# A nanobody against a plant RING-type E3 ubiquitin transferase

The surface this nanobody covers is largely helical, a patch of leucines and aromatic rings with charged and polar side chains among them. It belongs to a RING-type E3 ubiquitin transferase from Pentapetalae, possibly a single domain of that protein.

Target: MSPIVGSKQAEQLKQDGNSYFQKNRFGAAIDAYTEAITLCPNVPIYWTNRALCHRKRNDWQRVEEDCRKAIQLDHNSVKAHYYLGLALLQKEQYAEGVRELEKVSHCLLHMFKYLSGKWQLSIHQIGT

Starting nanobody: EVQLVESGGGLVQAGGSLRLSCVASGIGASTLFMAWYRQPPGNERDWVATIALGRTVEADSVKGRFTVSRDNAKNTLYLQMNSLEPEDTATYYCWDILDQIWGQGTLVTVSS

Modelled complex:
Amino acid sequence: MSPIVGSKQAEQLKQDGNSYFQKNRFGAAIDAYTEAITLCPNVPIYWTNRALCHRKRNDWQRVEEDCRKAIQLDHNSVKAHYYLGLALLQKEQYAEGVRELEKVSHCLLHMFKYLSGKWQLSIHQIGT
Amino acid sequence: EVQLVESGGGLVQAGGSLRLSCVASGIGASTLFMAWYRQPPGNERDWVATIALGRTVEADSVKGRFTVSRDNAKNTLYLQMNSLEPEDTATYYCWDILDQIWGQGTLVTVSS
């Protein structure tokens, strides 16, 4: 499969996962994002989208795993740091969890101060 | 799943004070990264203030008059509004920044 055809297929699988997520079908969403990751493992959004599904299922270990992969791919992913921080707190790893959330805090406070809230979250949401 | 419910709005005289509450409920509800917005009649929503962990930032138009705080035990966000002016009349909303969840809003009317 060529990289261009595989990339288009992975983006379609992401959209399928987004649709399943909006219907609260988190298992199906996880399967779709997993298939997108198999085709294109270096796209951070696929990992953070799957992490959010695991968050909805309270699977904090898998949230951590997916967020760490997303951060390896994009060190500035606000959602990956956010989900990682939450997962670490739930796992009672408080010091590291707070440190991750502080990174999010600094980014958000800066943007709100300098953009007066006109900056809509360009951070990756499910479905972006 | 997560729901935000604002309360505490009402009619208040210019120069007065009012405290708004935003209760977050549901599985995974959190008040760690929250903002207050307001929508004056006939206008767009304007940012008022943000709380991120233990730090806050306020819009210039309300700085020194409005204070954001949180009670973690009650999963509740507060907006203390002092020295209110008729220009502060608006529907006030809390917003979960990262999960992009809005509350239903609470109306504040400041009479001259």

Every structure and outcome here is a computer prediction, and none is measured. Each step alters the reference, meaning the best design so far, and is compared with it. Numbering is sequential along each chain, with no antibody scheme. Substitutions are always in the binder, whose binding loops are CDR1, CDR2 and CDR3.

## Step 1: V57A

With V57A in CDR2, the modelled interface deteriorates sharply. Valine rests against target L109 and K113, while the alanine variant has no reliable pose. The two lost methyl groups probably supply useful nonpolar packing. Valine stays.

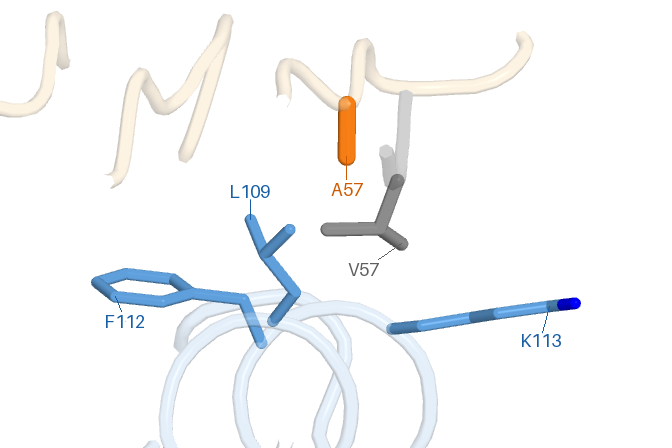
V57A near target L109, F112 and K113, with the old side chain gray, the new one orange and target residues blue. In every panel, a dashed line is a polar contact in that particular model; the text follows the consensus of the predictions, so the two can differ.

## Step 2: L32Y and L98E

Together, L32Y in CDR1 and L98E in CDR3 are predicted to weaken binding greatly. In the reference, binder L32 grazes target L86 and L101, and binder L98 lies against target Y82 and L108. The variant cannot be placed with confidence. A carboxylate in nonpolar surroundings is a plausible cause, but this step cannot separate the substitutions. Neither is kept.

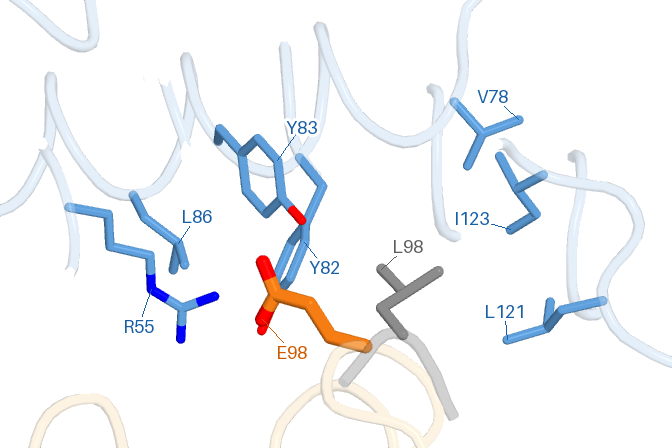
L98E, laid onto the earlier pose, near target V78, Y82, Y83 and L86.

## Step 3: A52P

The modelled interface deteriorates with A52P in CDR2. Alanine sits against target S105 and L109, and its backbone hydrogen-bonds to S105. The proline variant adopts another pose, with the new residue on target W119. Proline lacks an amide hydrogen and restricts the backbone, either of which could upset the original fit. Alanine is retained.

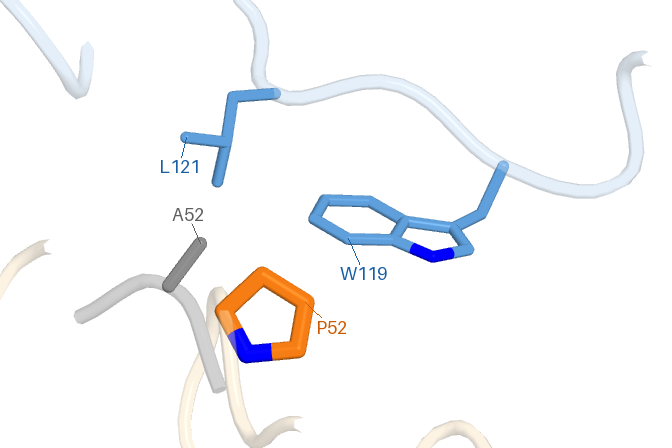
A52P near target W119 and L121, with the old binder laid onto the new pose.

## Step 4: F33I

F33I, in CDR1, is predicted to weaken binding severely. The phenylalanine ring nestles among target Y82, L101, V104, S105 and L108. Isoleucine only brushes Y82 and L108, and the pose changes. Both side chains are hydrophobic, so the ring's size and flat shape seem to matter. F33 remains.

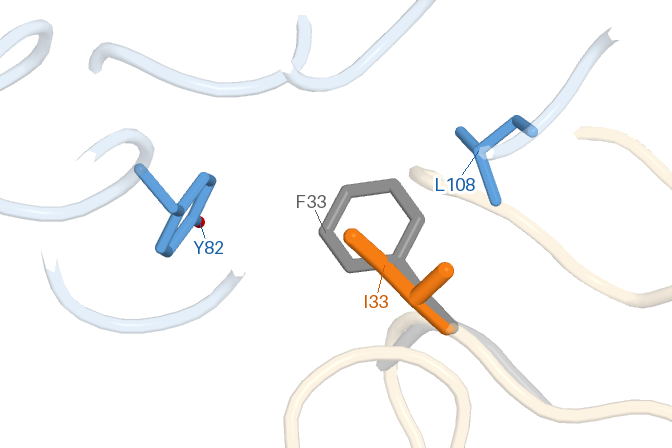
F33I near target Y82 and L108, with the old binder laid onto the new pose.

## Step 5: L98M

L98M in CDR3 improves the modelled interface greatly. Methionine keeps leucine's contacts with target Y82 and L108 and extends to V78 and K79. Its longer, unbranched chain probably reaches surface that leucine cannot, while remaining nonpolar. This design becomes the reference.

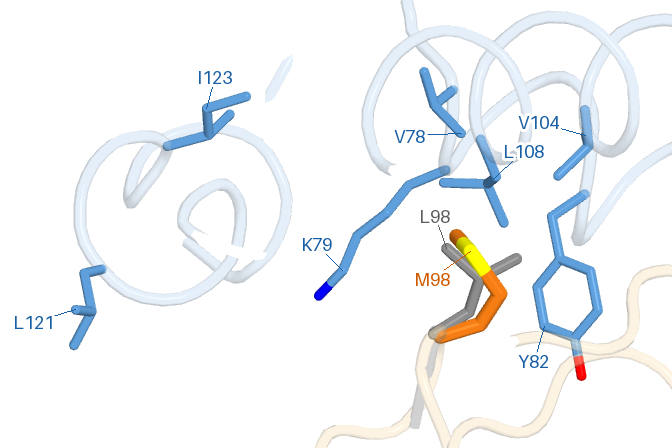
L98M among target V78, K79, Y82, V104 and L108.

## Step 6: T56M

The modelled interface is essentially unchanged by T56M in CDR2. Threonine and methionine both merely skim target L109, and binder V57 loses its contact with target K113. Extra length apparently finds little to hold here, and the substitution is dropped.

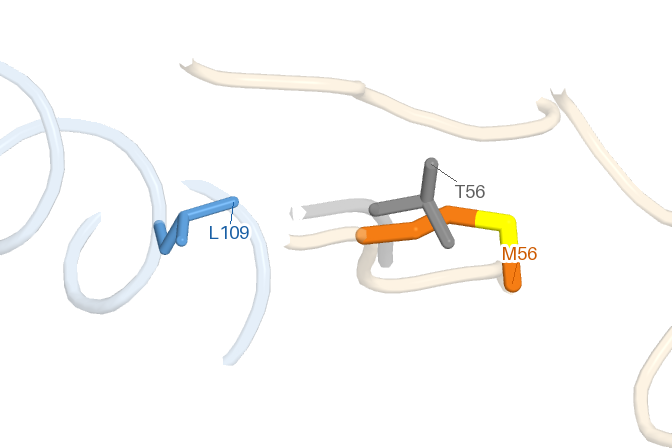
T56M beside target L109.

## Step 7: L32E

Predicted binding weakens drastically with L32E in CDR1. Leucine makes only glancing contact with target L101, yet the glutamate variant has no dependable pose. A charge may be costly beside the target's leucines, where it would lose water without gaining a partner. The reference stands.

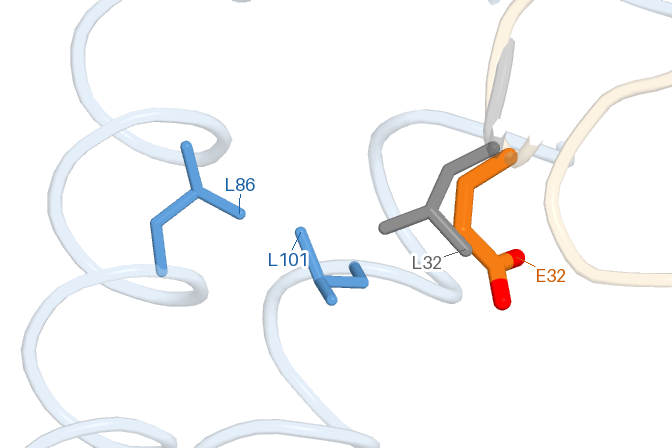
L32E, laid onto the earlier pose, near target L86 and L101.

## Step 8: L53N

L53N in CDR2 makes the modelled interface deteriorate markedly. Leucine lies against target L101, E102 and S105, whereas asparagine barely reaches these residues and V98. A polar amide of similar size seems a poor replacement for leucine's hydrocarbon surface, so leucine stays.

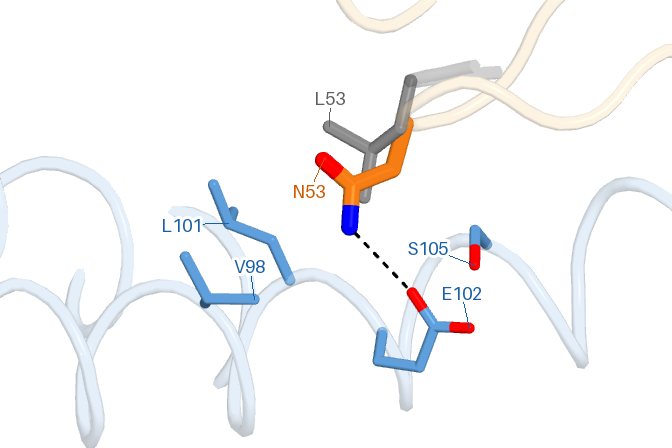
L53N near target V98, L101, E102 and S105.

## Step 9: R55Y

R55Y, in the binder's CDR2, leaves predicted binding about the same. Arginine leans on target L109. Tyrosine does too, and also contacts and hydrogen-bonds to target E102. An added hydrogen bond need not pay, perhaps because water already satisfies an exposed glutamate. The substitution is not carried forward.

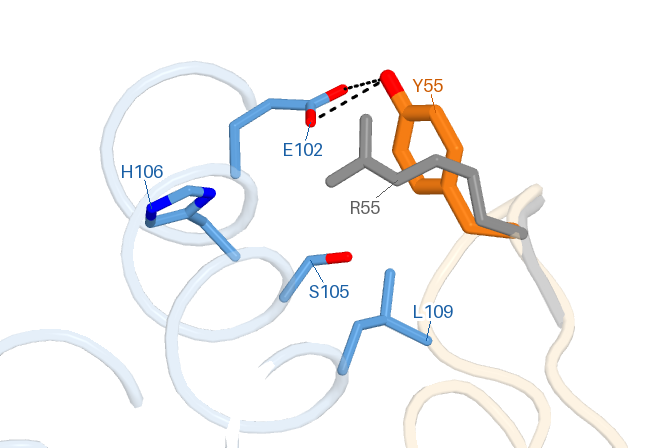
Binder R55Y near target E102, S105, H106 and L109.

## Step 10: L53Q

L53Q in CDR2 is predicted to weaken binding. Of leucine's packing against target L101, E102 and S105, glutamine keeps the part on L101. It hydrogen-bonds to target S105, but binder A52 loses its backbone bond to that serine. Glutamine's extra methylene may explain why it fares less badly than asparagine. Leucine is kept.

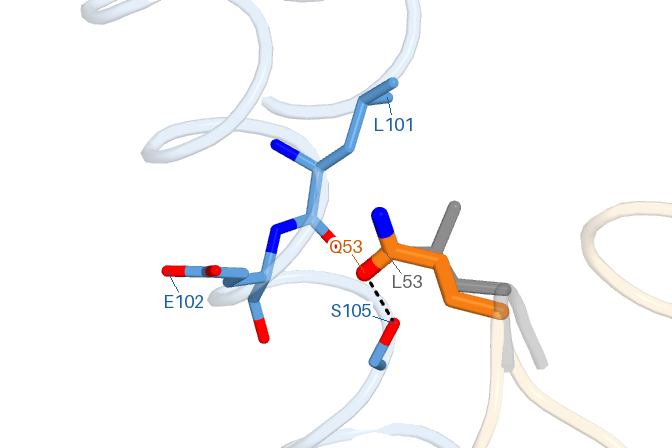
L53Q beside target L101, E102 and S105.

## Step 11: I97F and M98S

The modelled interface deteriorates heavily when CDR3 takes both I97F and M98S. Binder I97 originally contacts target L108, F112 and W119. Phenylalanine instead meets Y82, F112, Q120, I123 and H124, with a backbone hydrogen bond involving H124. Serine gives up methionine's packing and only grazes target R55, Y82, L86 and H124.

The binder shifts and gains some contacts elsewhere, but its F33 leaves target V104 and S105, and its A52 loses the bond to S105. Either substitution could be responsible, and both are discarded.

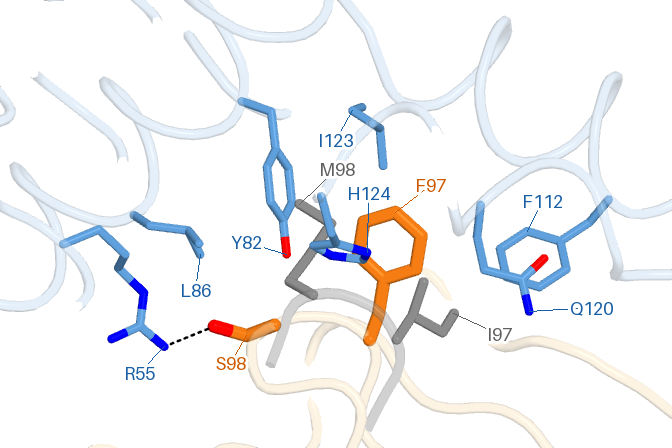
I97F and M98S near target Y82, F112, I123 and H124, with the old binder laid onto the new pose.

## Step 12: Q100N

Q100N in CDR3 is predicted to strengthen binding. Glutamine has no persistent target contact in the reference, while the shorter asparagine rests on target H124. Binder M98 also gains contact with target V104, so part of the benefit may come from the loop settling differently. This is the new reference.

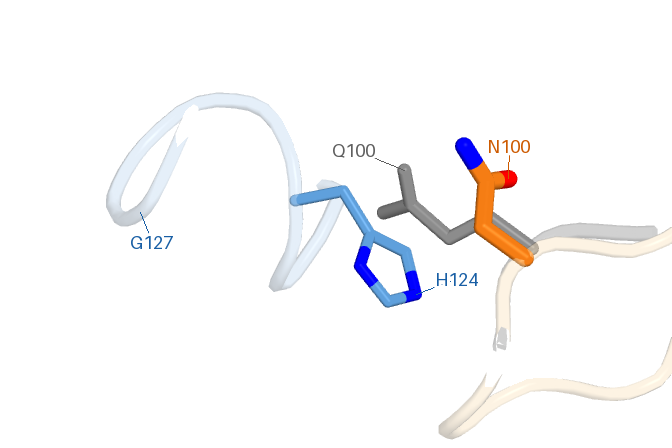
Q100N near target H124 and G127.

## Step 13: D99V

With D99V in CDR3, the modelled interface deteriorates. Aspartate forms a salt bridge with target R55, which uncharged valine cannot do, and valine scarcely touches target Y83 and H124. Binder M98 also loses target V104 and L108, suggesting that the bridge helps position its neighbour. Aspartate stays.

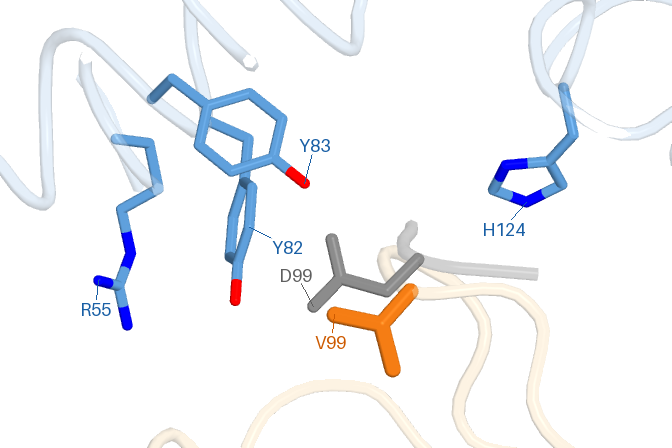
D99V near target R55, Y82, Y83 and H124.

## Step 14: L32Y

On its own, L32Y in CDR1 makes no appreciable difference to predicted binding. Leucine just brushes target L101, while tyrosine spreads over L86, L89 and L101. The contacts do not explain why this wider coverage brings no gain. The tolerance does point toward L98E as the trouble in step 2, although the reference has since changed. L32Y is not adopted at this step.

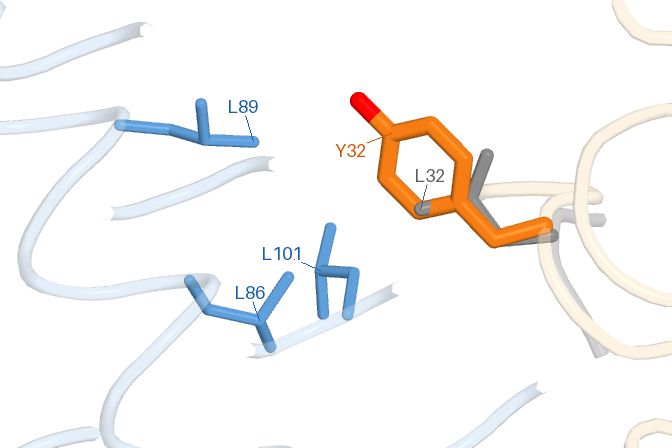
L32Y against target L86, L89 and L101.

## Step 15: S30N and L32Y

Combining S30N and L32Y in CDR1 improves the modelled interface. Serine has no stable target contact, but asparagine hydrogen-bonds to target Y82. Tyrosine again covers target L86, L89 and L101, where leucine only grazes L101. Since L32Y alone is neutral against the same reference, S30N makes the difference, though it may need the tyrosine. Both enter the reference.

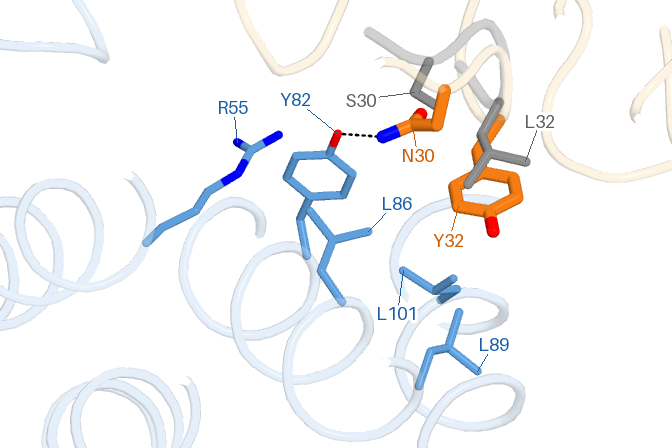
S30N and L32Y near target Y82, L86, L89 and L101.

## Step 16: D99W

D99W in CDR3 is predicted to weaken binding substantially. Aspartate now has both its salt bridge to target R55 and a hydrogen bond to target Y82. Tryptophan keeps a bond to Y82 and lies against target L52, R55, Y82 and Y83, but forfeits the bridge. As with valine, binder M98 loses target V104 and L108. New contacts from binder R55 to target E102 and binder W95 to target F112 apparently cannot compensate. Aspartate remains.

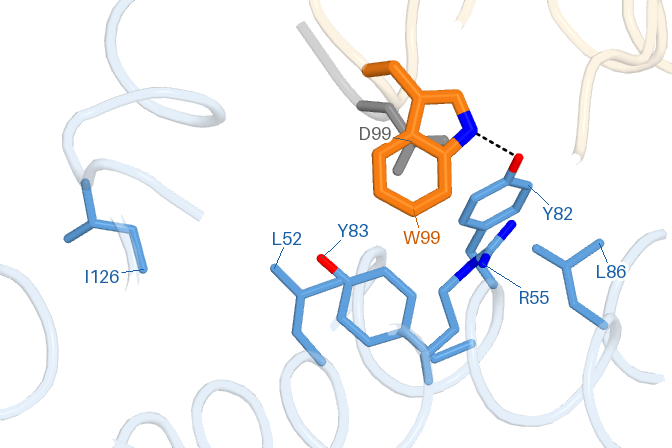
D99W among target L52, R55, Y82 and Y83.

## Step 17: G28Q and D99W

Pairing G28Q in CDR1 with D99W in CDR3 makes the modelled interface deteriorate steeply. Glycine hardly touches target R55, while glutamine hydrogen-bonds to target R55 and N58 and rests on W60. Tryptophan repeats its contacts from step 16, again without the salt bridge and with binder M98 off target V104 and L108. G28Q fails to rescue D99W, and its effect alone is unknown. Neither is retained.

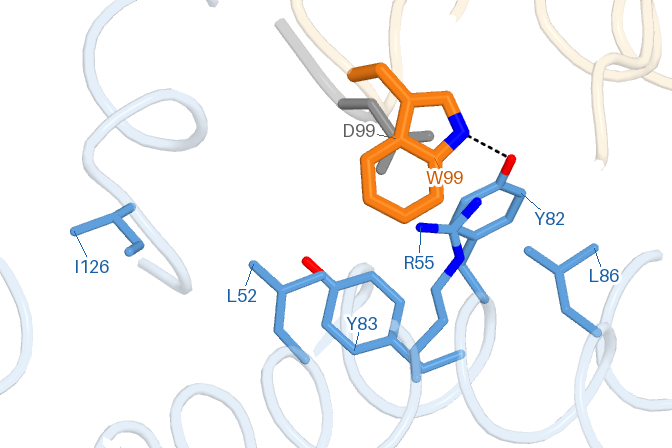
D99W in the double variant, near target L52, R55, Y82 and Y83.

## Step 18: N30L and N100Y

Predicted binding weakens with N30L in CDR1 and N100Y in CDR3. Leucine trades the hydrogen bond to target Y82 for packing on target L86. Binder N100 has no lasting contact in this reference, while tyrosine meets target Q125 and hydrogen-bonds to the backbone of Q120. Losing the Y82 bond may be the cost, but neither substitution is tested alone. Both are set aside.

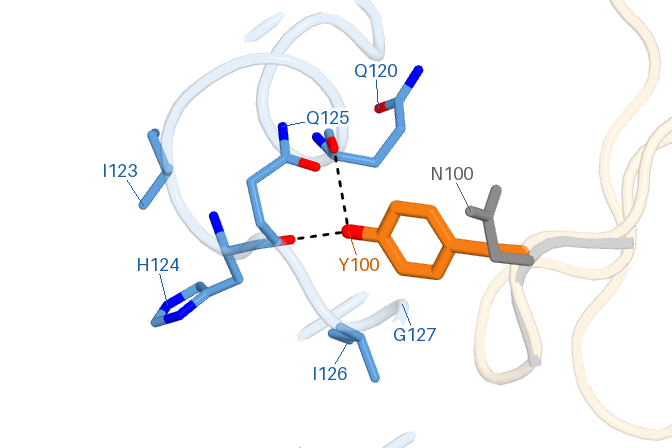
N100Y near target Q120, I123, H124 and Q125.

## The final design

The best design overall comes from step 15 and carries S30N, L32Y, L98M and Q100N. Its interface is modelled with confidence, and it is predicted to bind far more strongly than the starting nanobody.

Final sequence: EVQLVESGGGLVQAGGSLRLSCVASGIGANTYFMAWYRQPPGNERDWVATIALGRTVEADSVKGRFTVSRDNAKNTLYLQMNSLEPEDTATYYCWDIMDNIWGQGTLVTVSS

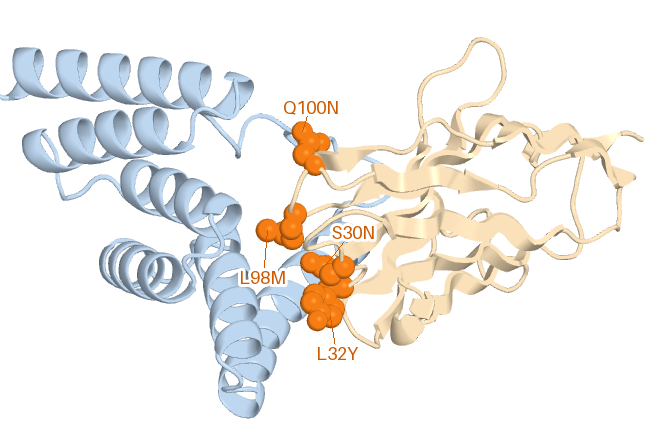
The whole final complex, with the target pale blue, the binder pale orange and side chains that differ from the start as orange spheres.

## What this target wants from a binder

The predictions favor a well-fitted nonpolar core on the target's helices: an aromatic ring at binder position 33, against target Y82, L101, V104 and L108, and a long, flexible methionine at 98, reaching target V78 and K79. They also favor binder L53 on target L101 and binder V57 on target L109 and K113. Binder W47, T50 and I97 cover target F112, though none is tested alone.

The favored polar contacts are specific: binder D99 pairs with target R55, the backbone of binder A52 bonds to target S105, and binder N30, with Y32 alongside, bonds to target Y82. Asparagine is preferred to glutamine at binder position 100, although it holds no steady contact in the final model. Binder positions 55 and 56 tolerate the substitutions tried.

The models argue against glutamate at binder position 32 and probably 98, amides at 53, proline at 52, smaller side chains at 33 or 57, and hydrophobic replacements for D99. Extra contacts at the edge bring no predicted gain when the core packing or the salt bridge is lost.